# Review of minibinder edits against HypA

The target was the hydrogenase maturation factor HypA from Streptomycetaceae.

Target sequence: MHELSIALSVVEAVEEFAAGYPGERVEEVRLRVGALAGVEAEALDFSFAVVCEGTALAGARLAIEHVPAVVRCRPCEREFAVRPPLDLRCPACGGGSVECASGRELEIAAVVLGTAEGADEREVAGDVPSP

Starting binder: QKELKKLAFKIDALEFIKKNDDKRLRRFVYHIYDFLYFTDDDEEIFRVLERLLKRFKKNKDLREFLQKAKEKFKEFVQ

This is the structural model for those sequences.
């Protein structure tokens, strides 16, 4: 999925979520992005900022939490972390027959809300639909 | 036929860039072009362009660019 499409979907989901909190502004959106999701963080951040302009989310920060890649060796039934740059070989058997255990995440982890006065921020986690 | 659409998008993007000095908007138009270039699903392209048009109400040149791009896919989405 292209970063532009992701940014649109994130902003739309956060706008819908924020409608339940009138009088509060979105200060930050926390997004979990897996190492295997194929997402360029800088492009996503830029697209998010531009899409937010002229909306209630104008000026909101996008905070990206990177989720490491973990795969499971099918013959060995063992999980291992994918070594940089992208080593999928099983350390036990040397095989490359793996399935993804984590690292493909693309989800909104939290939305940080503040008042128009800016003095009090609070985090609301877990209830926002992901793109 | 796909290559012709990509060329038409590039021409429209260059025309926008000639008219606009805003570096941030120029960069955004390059992102739109990149999306259009690498996306094979014409319906997805059409929906994204519609969503962008809904969000950008004040910039006439950007809206014109987005409308031109959307019209290139209207016959395929119906």
């Amino acid at each position: 999925m292209h970063e532009l499409s992701i940014a649109l979907s994130v902003v739309e989901a956060v706008e819908e979520f924020a409608a339940g909190y009138p009088g509060e502004r979105v200060e930050e959106v926390r997004l979990r992005v897996g190492a295997l999701a194929g997402v360029e963080a800088e492009a996503l951040d830029f697209s998010f900022a531009v899409v937010c302009e002229g909306t209630a989310l104008a000026g909101a920060r996008l905070a990206i939490e990177h989720v490491p890649a973990v795969v499971r060796c099918r013959p060995c039934e063992r999980e291992f972390a994918v070594r940089p740059p992208l080593d999928l070989r099983c350390p036990a058997c040397g095989g490359g027959s793996v399935e993804c255990a984590s690292g493909r995440e693309l989800e909104i982890a939290a939305v940080v809300l503040g008042t128009a006065e800016g003095a009090d921020e609070r985090e609301v986690a877990g209830d926002v639909p992901s793109p | 036929q796909k290559e012709l659409k990509k060329l038409a998008f590039k021409i429209d993007a260059l025309e926008f860039i000639k008219k606009n000095d805003d570096k941030r908007l120029r960069r955004f138009v390059y992102h739109i072009y990149d999306f259009l270039y690498f996306t094979d699903d014409d319906e997805e392209i059409f929906r994204v362009l519609e969503r962008l048009l809904k969000r950008f109400k004040k910039n006439k040149d950007l809206r014109e660019f987005l409308q031109k791009a959307k019209e290139k896919f209207k016959e395929f989405v119906q």

Every structure and binding outcome here was predicted by computer, and none was measured.

## R24→G and V48→F

The first candidate, with binder edits R24→G and V48→F, was predicted to bind far worse, so the starting design remained the template. In helix 2, R24 had rested against target F46 and formed a salt bridge with target E53, while V48 in helix 3 had met target L4. The candidate could not be placed reliably. Glycine may have loosened the helix, or phenylalanine may have crowded the interface.

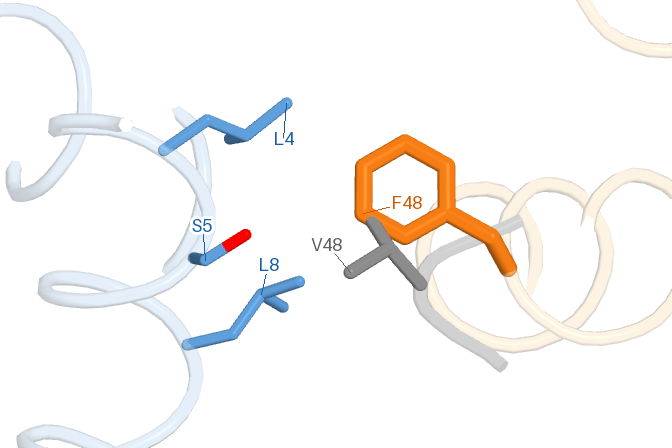
V48→F beside target L4, S5 and L8, with the old side chain gray, the new one orange and target residues blue. In every panel, a dashed line is a polar contact in that particular model; the text follows the consensus of the predictions, so the two can differ.

## F28→E and L52→I

Together, F28→E and L52→I were expected to reduce affinity sharply, and both were dropped. F28 in helix 2 had lain against target L4, F46 and V50, and L52 in helix 3 against target L4 and L8. No dependable complex emerged. Burying a charge in this hydrophobic patch was probably costly, although the branching of isoleucine could also have spoiled the fit.

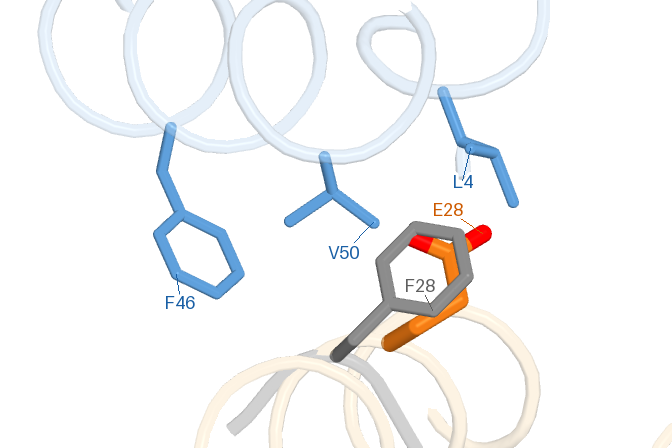
F28→E with target L4, F46 and V50.

## R27→S and F35→I

The predicted effect of R27→S with F35→I, both in helix 2, was strongly negative. In the template, which was retained, R27 leaned on target F46 and F35 covered target H2 and L4. The smaller replacements may have left those surfaces exposed, but the candidate's position was too uncertain to tell.

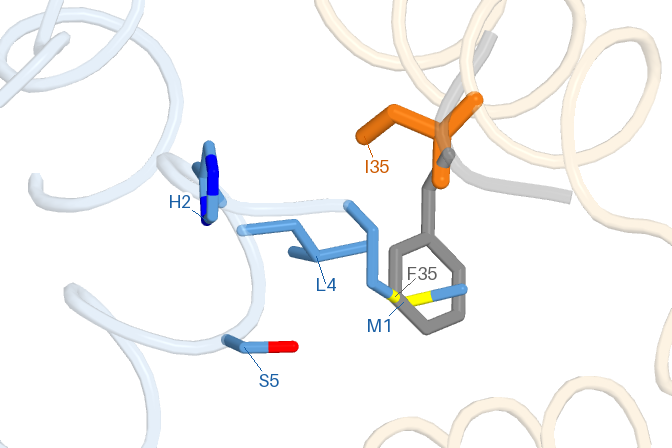
F35→I near target M1, H2, L4 and S5.

## F38→E and K74→E

A candidate carrying F38→E and K74→E was predicted to bind better and became the template. Neither original residue had held a consistent target contact. Afterwards, E38 in helix 2 only grazed target H2, and E74 in helix 4 still had no lasting partner. These contacts did not explain the gain or show which edit mattered.

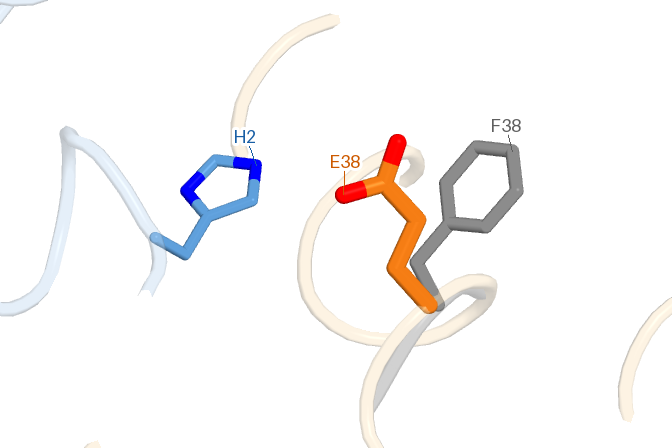
F38→E beside target H2.

## F28→H and F35→L

Pairing F28→H with F35→L was predicted to be severely damaging, and the template stood. Its F28 reached target L4, F46, V50 and V51, while its F35 lay over target H2 and L4. The candidate had no convincing placement. Histidine kept a ring but added polarity, and leucine stayed hydrophobic but lacked a flat face, so either could have weakened the packing.

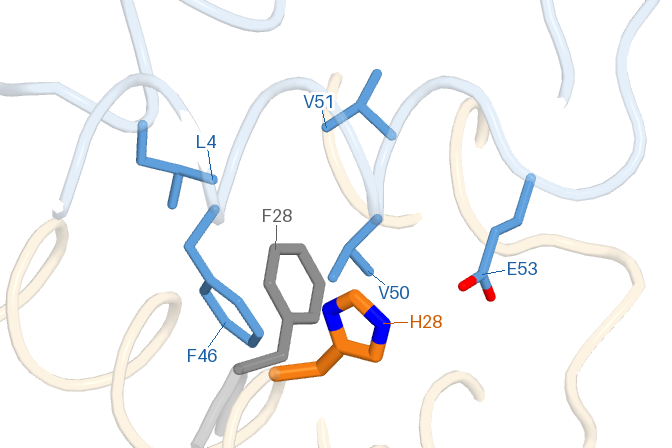
F28→H laid onto the template's pose, with target L4, F46, V50, V51 and E53.

## F35→P and E38→K

F35→P and E38→K were predicted to diminish binding greatly and were discarded. Both sites faced target H2, which E38 had only brushed, and F35 had also touched target L4. Proline lacks the backbone hydrogen-bond donor that a helix needs, so it may have distorted helix 2 as well as removing the ring. With no reliable complex and no separate test, the role of the charge reversal remained unknown.

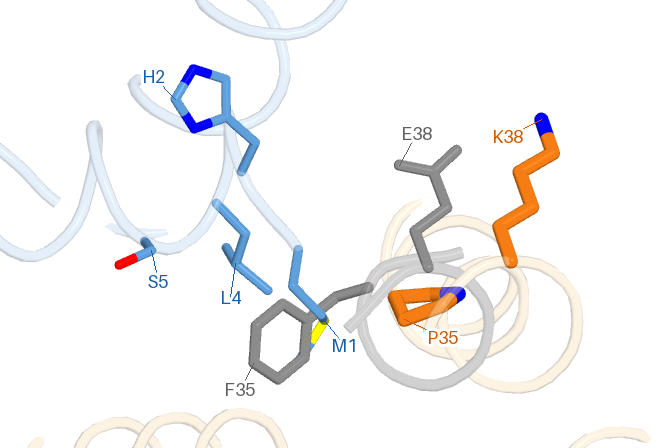
F35→P and E38→K with target M1, H2, L4 and S5.

## F28→M and F56→W

With F28→M and F56→W, the candidate was predicted to bind worse and was not adopted. M28 kept target V50 but lost target L4, F46 and V51. In a binder loop, F56 had touched target V50, whereas W56 lay against target E53. Binder H31 also traded its contact with target A43 for a hydrogen bond to target S47. Thinner coverage of the hydrophobic patch, from either edit, was a plausible cause.

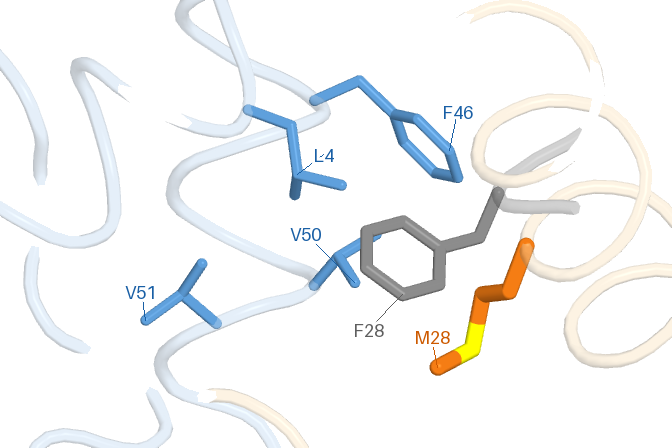
F28→M among target L4, F46, V50 and V51.

## D34→E and F65→Y

D34→E and F65→Y were predicted to be tolerated, with too little change to replace the template. Lengthening D34 in helix 2 removed a faint contact with target H2, and position 65 in helix 4 had no steady partner with either ring. Elsewhere, binder R27 gained a salt bridge to target E42 while binder H31 lost target A43, shifts that may have been minor or may have cancelled.

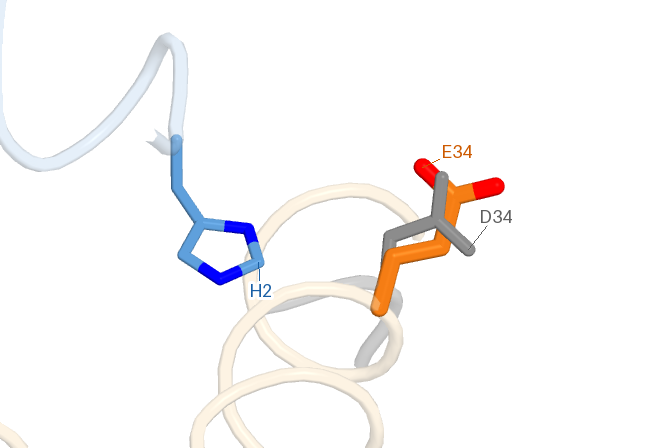
D34→E next to target H2.

## F28→W and E44→Y

The combination of F28→W and E44→Y was expected to reduce affinity steeply and was set aside. F28 had fitted among target L4, F46, V50 and V51, whereas E44 in helix 3 had scarcely reached target S5. The candidate found no clear binding position. Tryptophan may have been too bulky for the patch, though the tyrosine could not be ruled out.

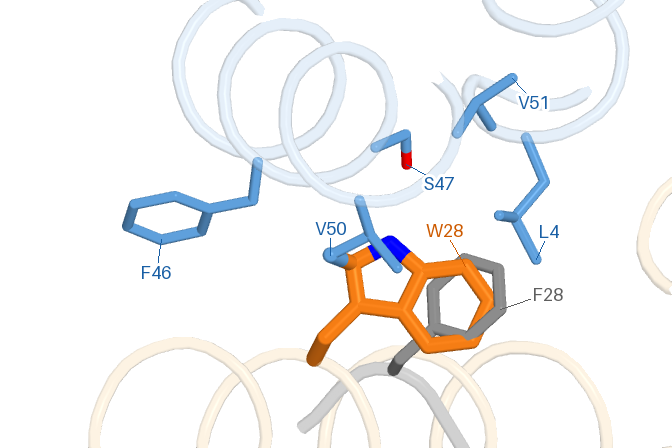
F28→W with target L4, F46, S47, V50 and V51.

## N20→Y

For the single edit N20→Y, the predicted effect was negative, and the template was kept. This binder loop position made no persistent target contact before or after. Binder H31 gained packing and a hydrogen bond with target S47, and binder R55 gained a hydrogen bond to the backbone of target V51. The added contacts left the decline unexplained.

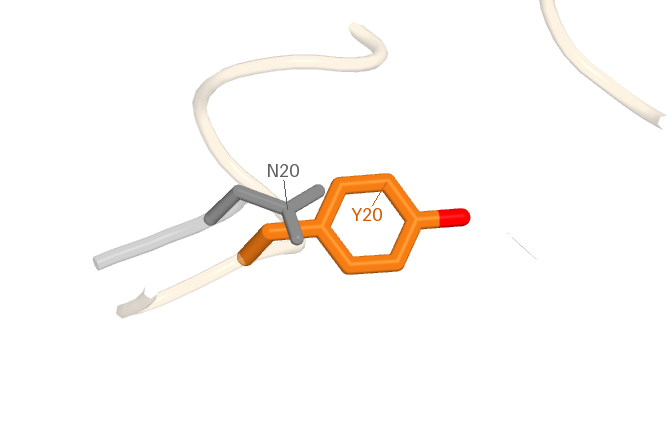
N20→Y, with no target residue close enough to draw.

## V48→R and R55→K

V48→R with R55→K, both in helix 3, was predicted to be highly damaging, so neither went forward. V48 had sat lightly against target L4, S5 and L8. R55 had formed a salt bridge with target E15 and rested on target V51. The new complex was uncertain. Arginine at 48 may have forced a large charged group against the leucines, and lysine at 55, though still positive, may have lacked the necessary reach.

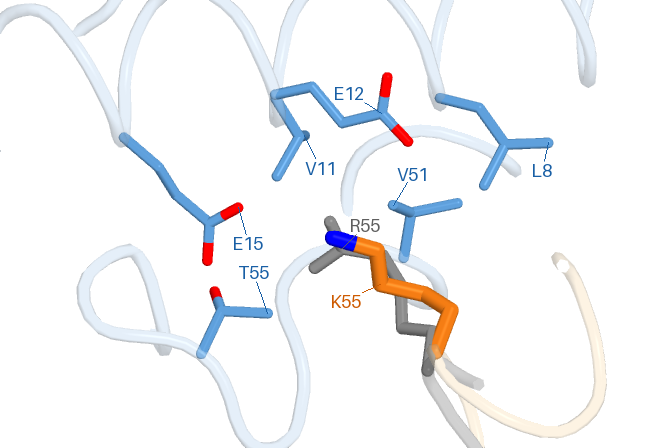
R55→K with nearby target residues, including E12, E15 and V51.

## H31→E

On its own, H31→E in helix 2 was predicted to boost binding, and it entered the template. H31 had touched target A43 and F46. E31 kept only the F46 contact, while binder R27 gained a salt bridge to target E42. Lying one helical turn from R27, the glutamate may have helped orient that arginine. However, the same bridge had appeared with D34→E and F65→Y without a predicted benefit, so it was at most a partial explanation.

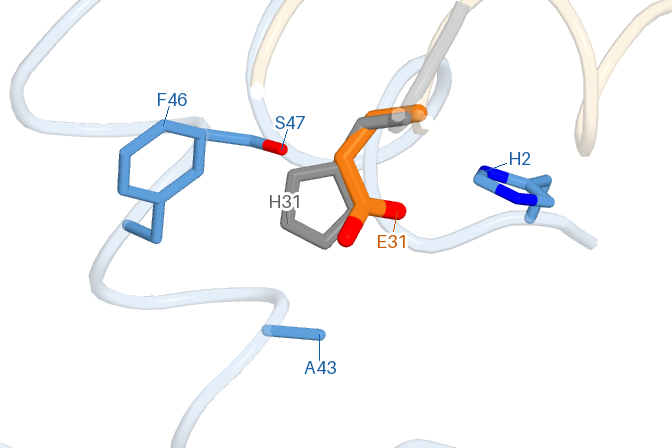
H31→E near target H2, A43, F46 and S47.

## F28→R and E38→L

The candidate bearing F28→R and E38→L was predicted to bind much worse and was rejected. It gave no trustworthy complex. E38 had only skimmed target H2, so the likelier cause was a charge where F28 had met target L4, F46, V50 and V51. Acidic, polar, flexible, larger and basic replacements at 28 had all accompanied losses, suggesting a need for phenylalanine's shape as well as its hydrophobicity.

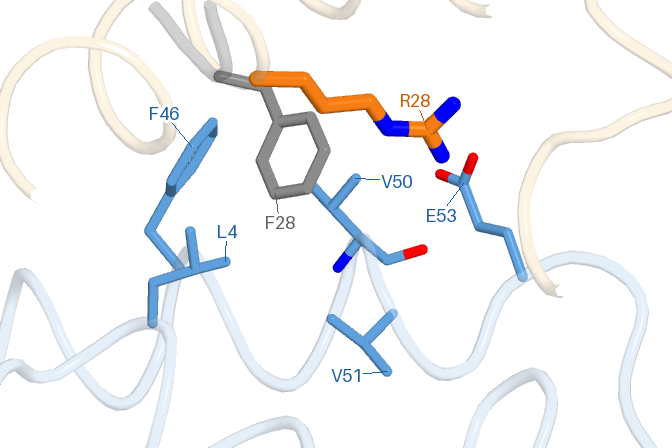
F28→R superimposed on the template's pose, with target L4, F46, V50, V51 and E53.

## R24→T

The predicted effect of R24→T was about neutral, and the template kept its arginine. Threonine still touched target F46 but gave up target V50 and the salt bridge to target E53. That bridge therefore seemed dispensable, perhaps because water competes well for charged groups at the rim of an interface.

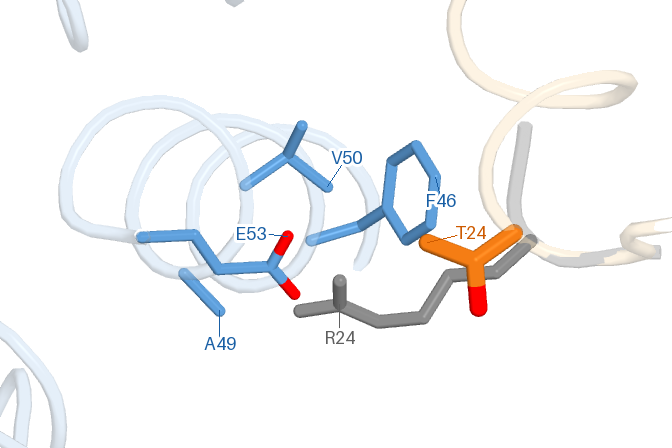
R24→T beside target F46, A49, V50 and E53.

## R51→E and L52→F

Adjacent edits R51→E and L52→F in helix 3 were predicted to diminish binding severely and were not kept. R51 had lain along target L8, hydrogen-bonded to target S9 and paired with target E12, while L52 had nestled against target L4 and L8. No placement was reliable. The new glutamate probably repelled target E12, and phenylalanine may have overfilled the space beside the leucines.

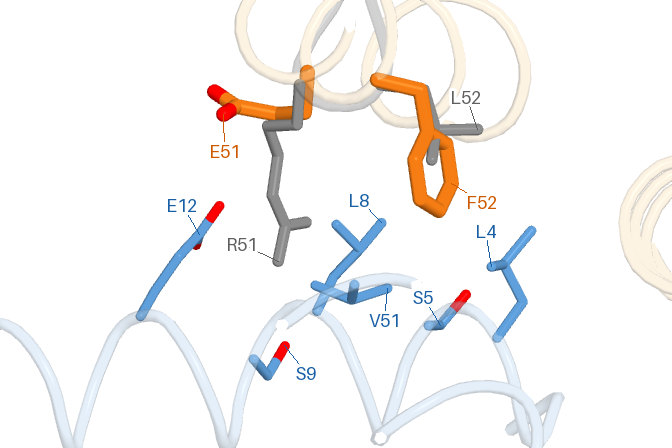
R51→E and L52→F laid onto the template's pose, near target L4, L8, S9 and E12.

## R27→N and R55→Y

R27→N and R55→Y were expected to reduce affinity greatly, leaving the template unchanged. Each arginine had combined a salt bridge with packing: R27 with target E42 and F46, and R55 with target E15 and V51. The candidate's position was unresolved, but neutral side chains could not have preserved those charge pairs, a plausible handicap on this acidic surface.

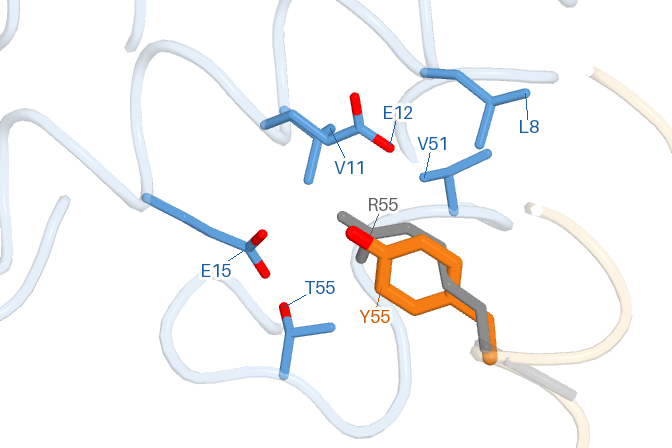
R55→Y overlaid on the template's pose, near target E12, E15 and V51.

## A13→F and D40→E

A13→F with D40→E was predicted to be advantageous, and both edits were kept. Neither position 13 in binder helix 1 nor position 40 in a binder loop engaged the target consistently, before or after. The contacts offered no explanation, although an effect on the binder's own fold was possible.

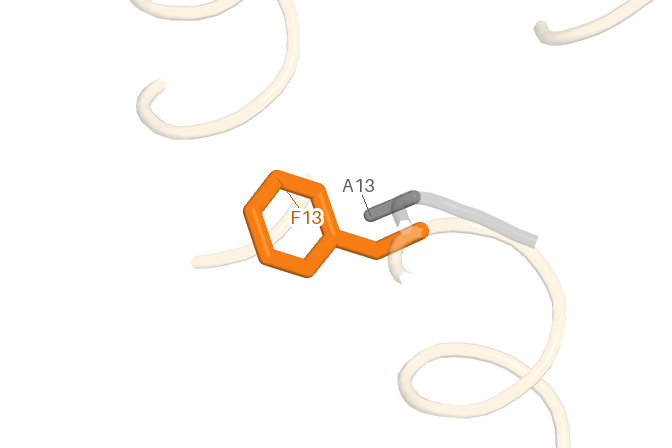
A13→F, with no target residue near enough to be shown.

## The final design and what the predictions favored

This last candidate was the best overall and was predicted to bind far better than the start. It carried A13→F, H31→E, F38→E, D40→E and K74→E.

Final binder: QKELKKLAFKIDFLEFIKKNDDKRLRRFVYEIYDFLYETEDDEEIFRVLERLLKRFKKNKDLREFLQKAKEKFEEFVQ

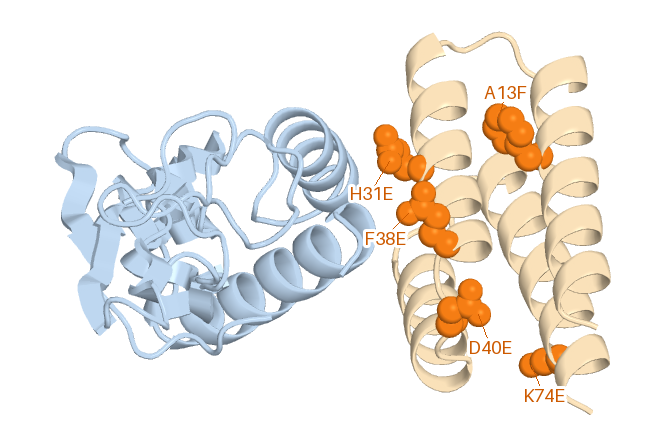
The final complex, with the target pale blue, the binder pale orange and side chains that differ from the start as orange spheres.

The predictions favored a hydrophobic center built on binder helices 2 and 3. F28 covered target L4, F46, V50 and V51, supported by I32 and F35 on target L4, L52 on target L4 and L8, and loop residue F56 on target V50. Around it, binder arginines R27, R51 and R55 paired with target E42, E12 and E15, respectively, and binder D34 and E44 hydrogen-bonded to target H2 and S5. On the binder, glutamate was preferred to histidine at 31, and threonine could stand in for arginine at 24.

The predictions argued against replacing binder F28 or F35, adding bulk at 48 or 52, putting proline in helix 2, or removing the arginines at 27, 51 and 55. Each of those warnings came from paired edits, so individual costs remained inferences. The predicted gains came from leaving that center and its flanking arginines intact while editing beside them or away from the interface.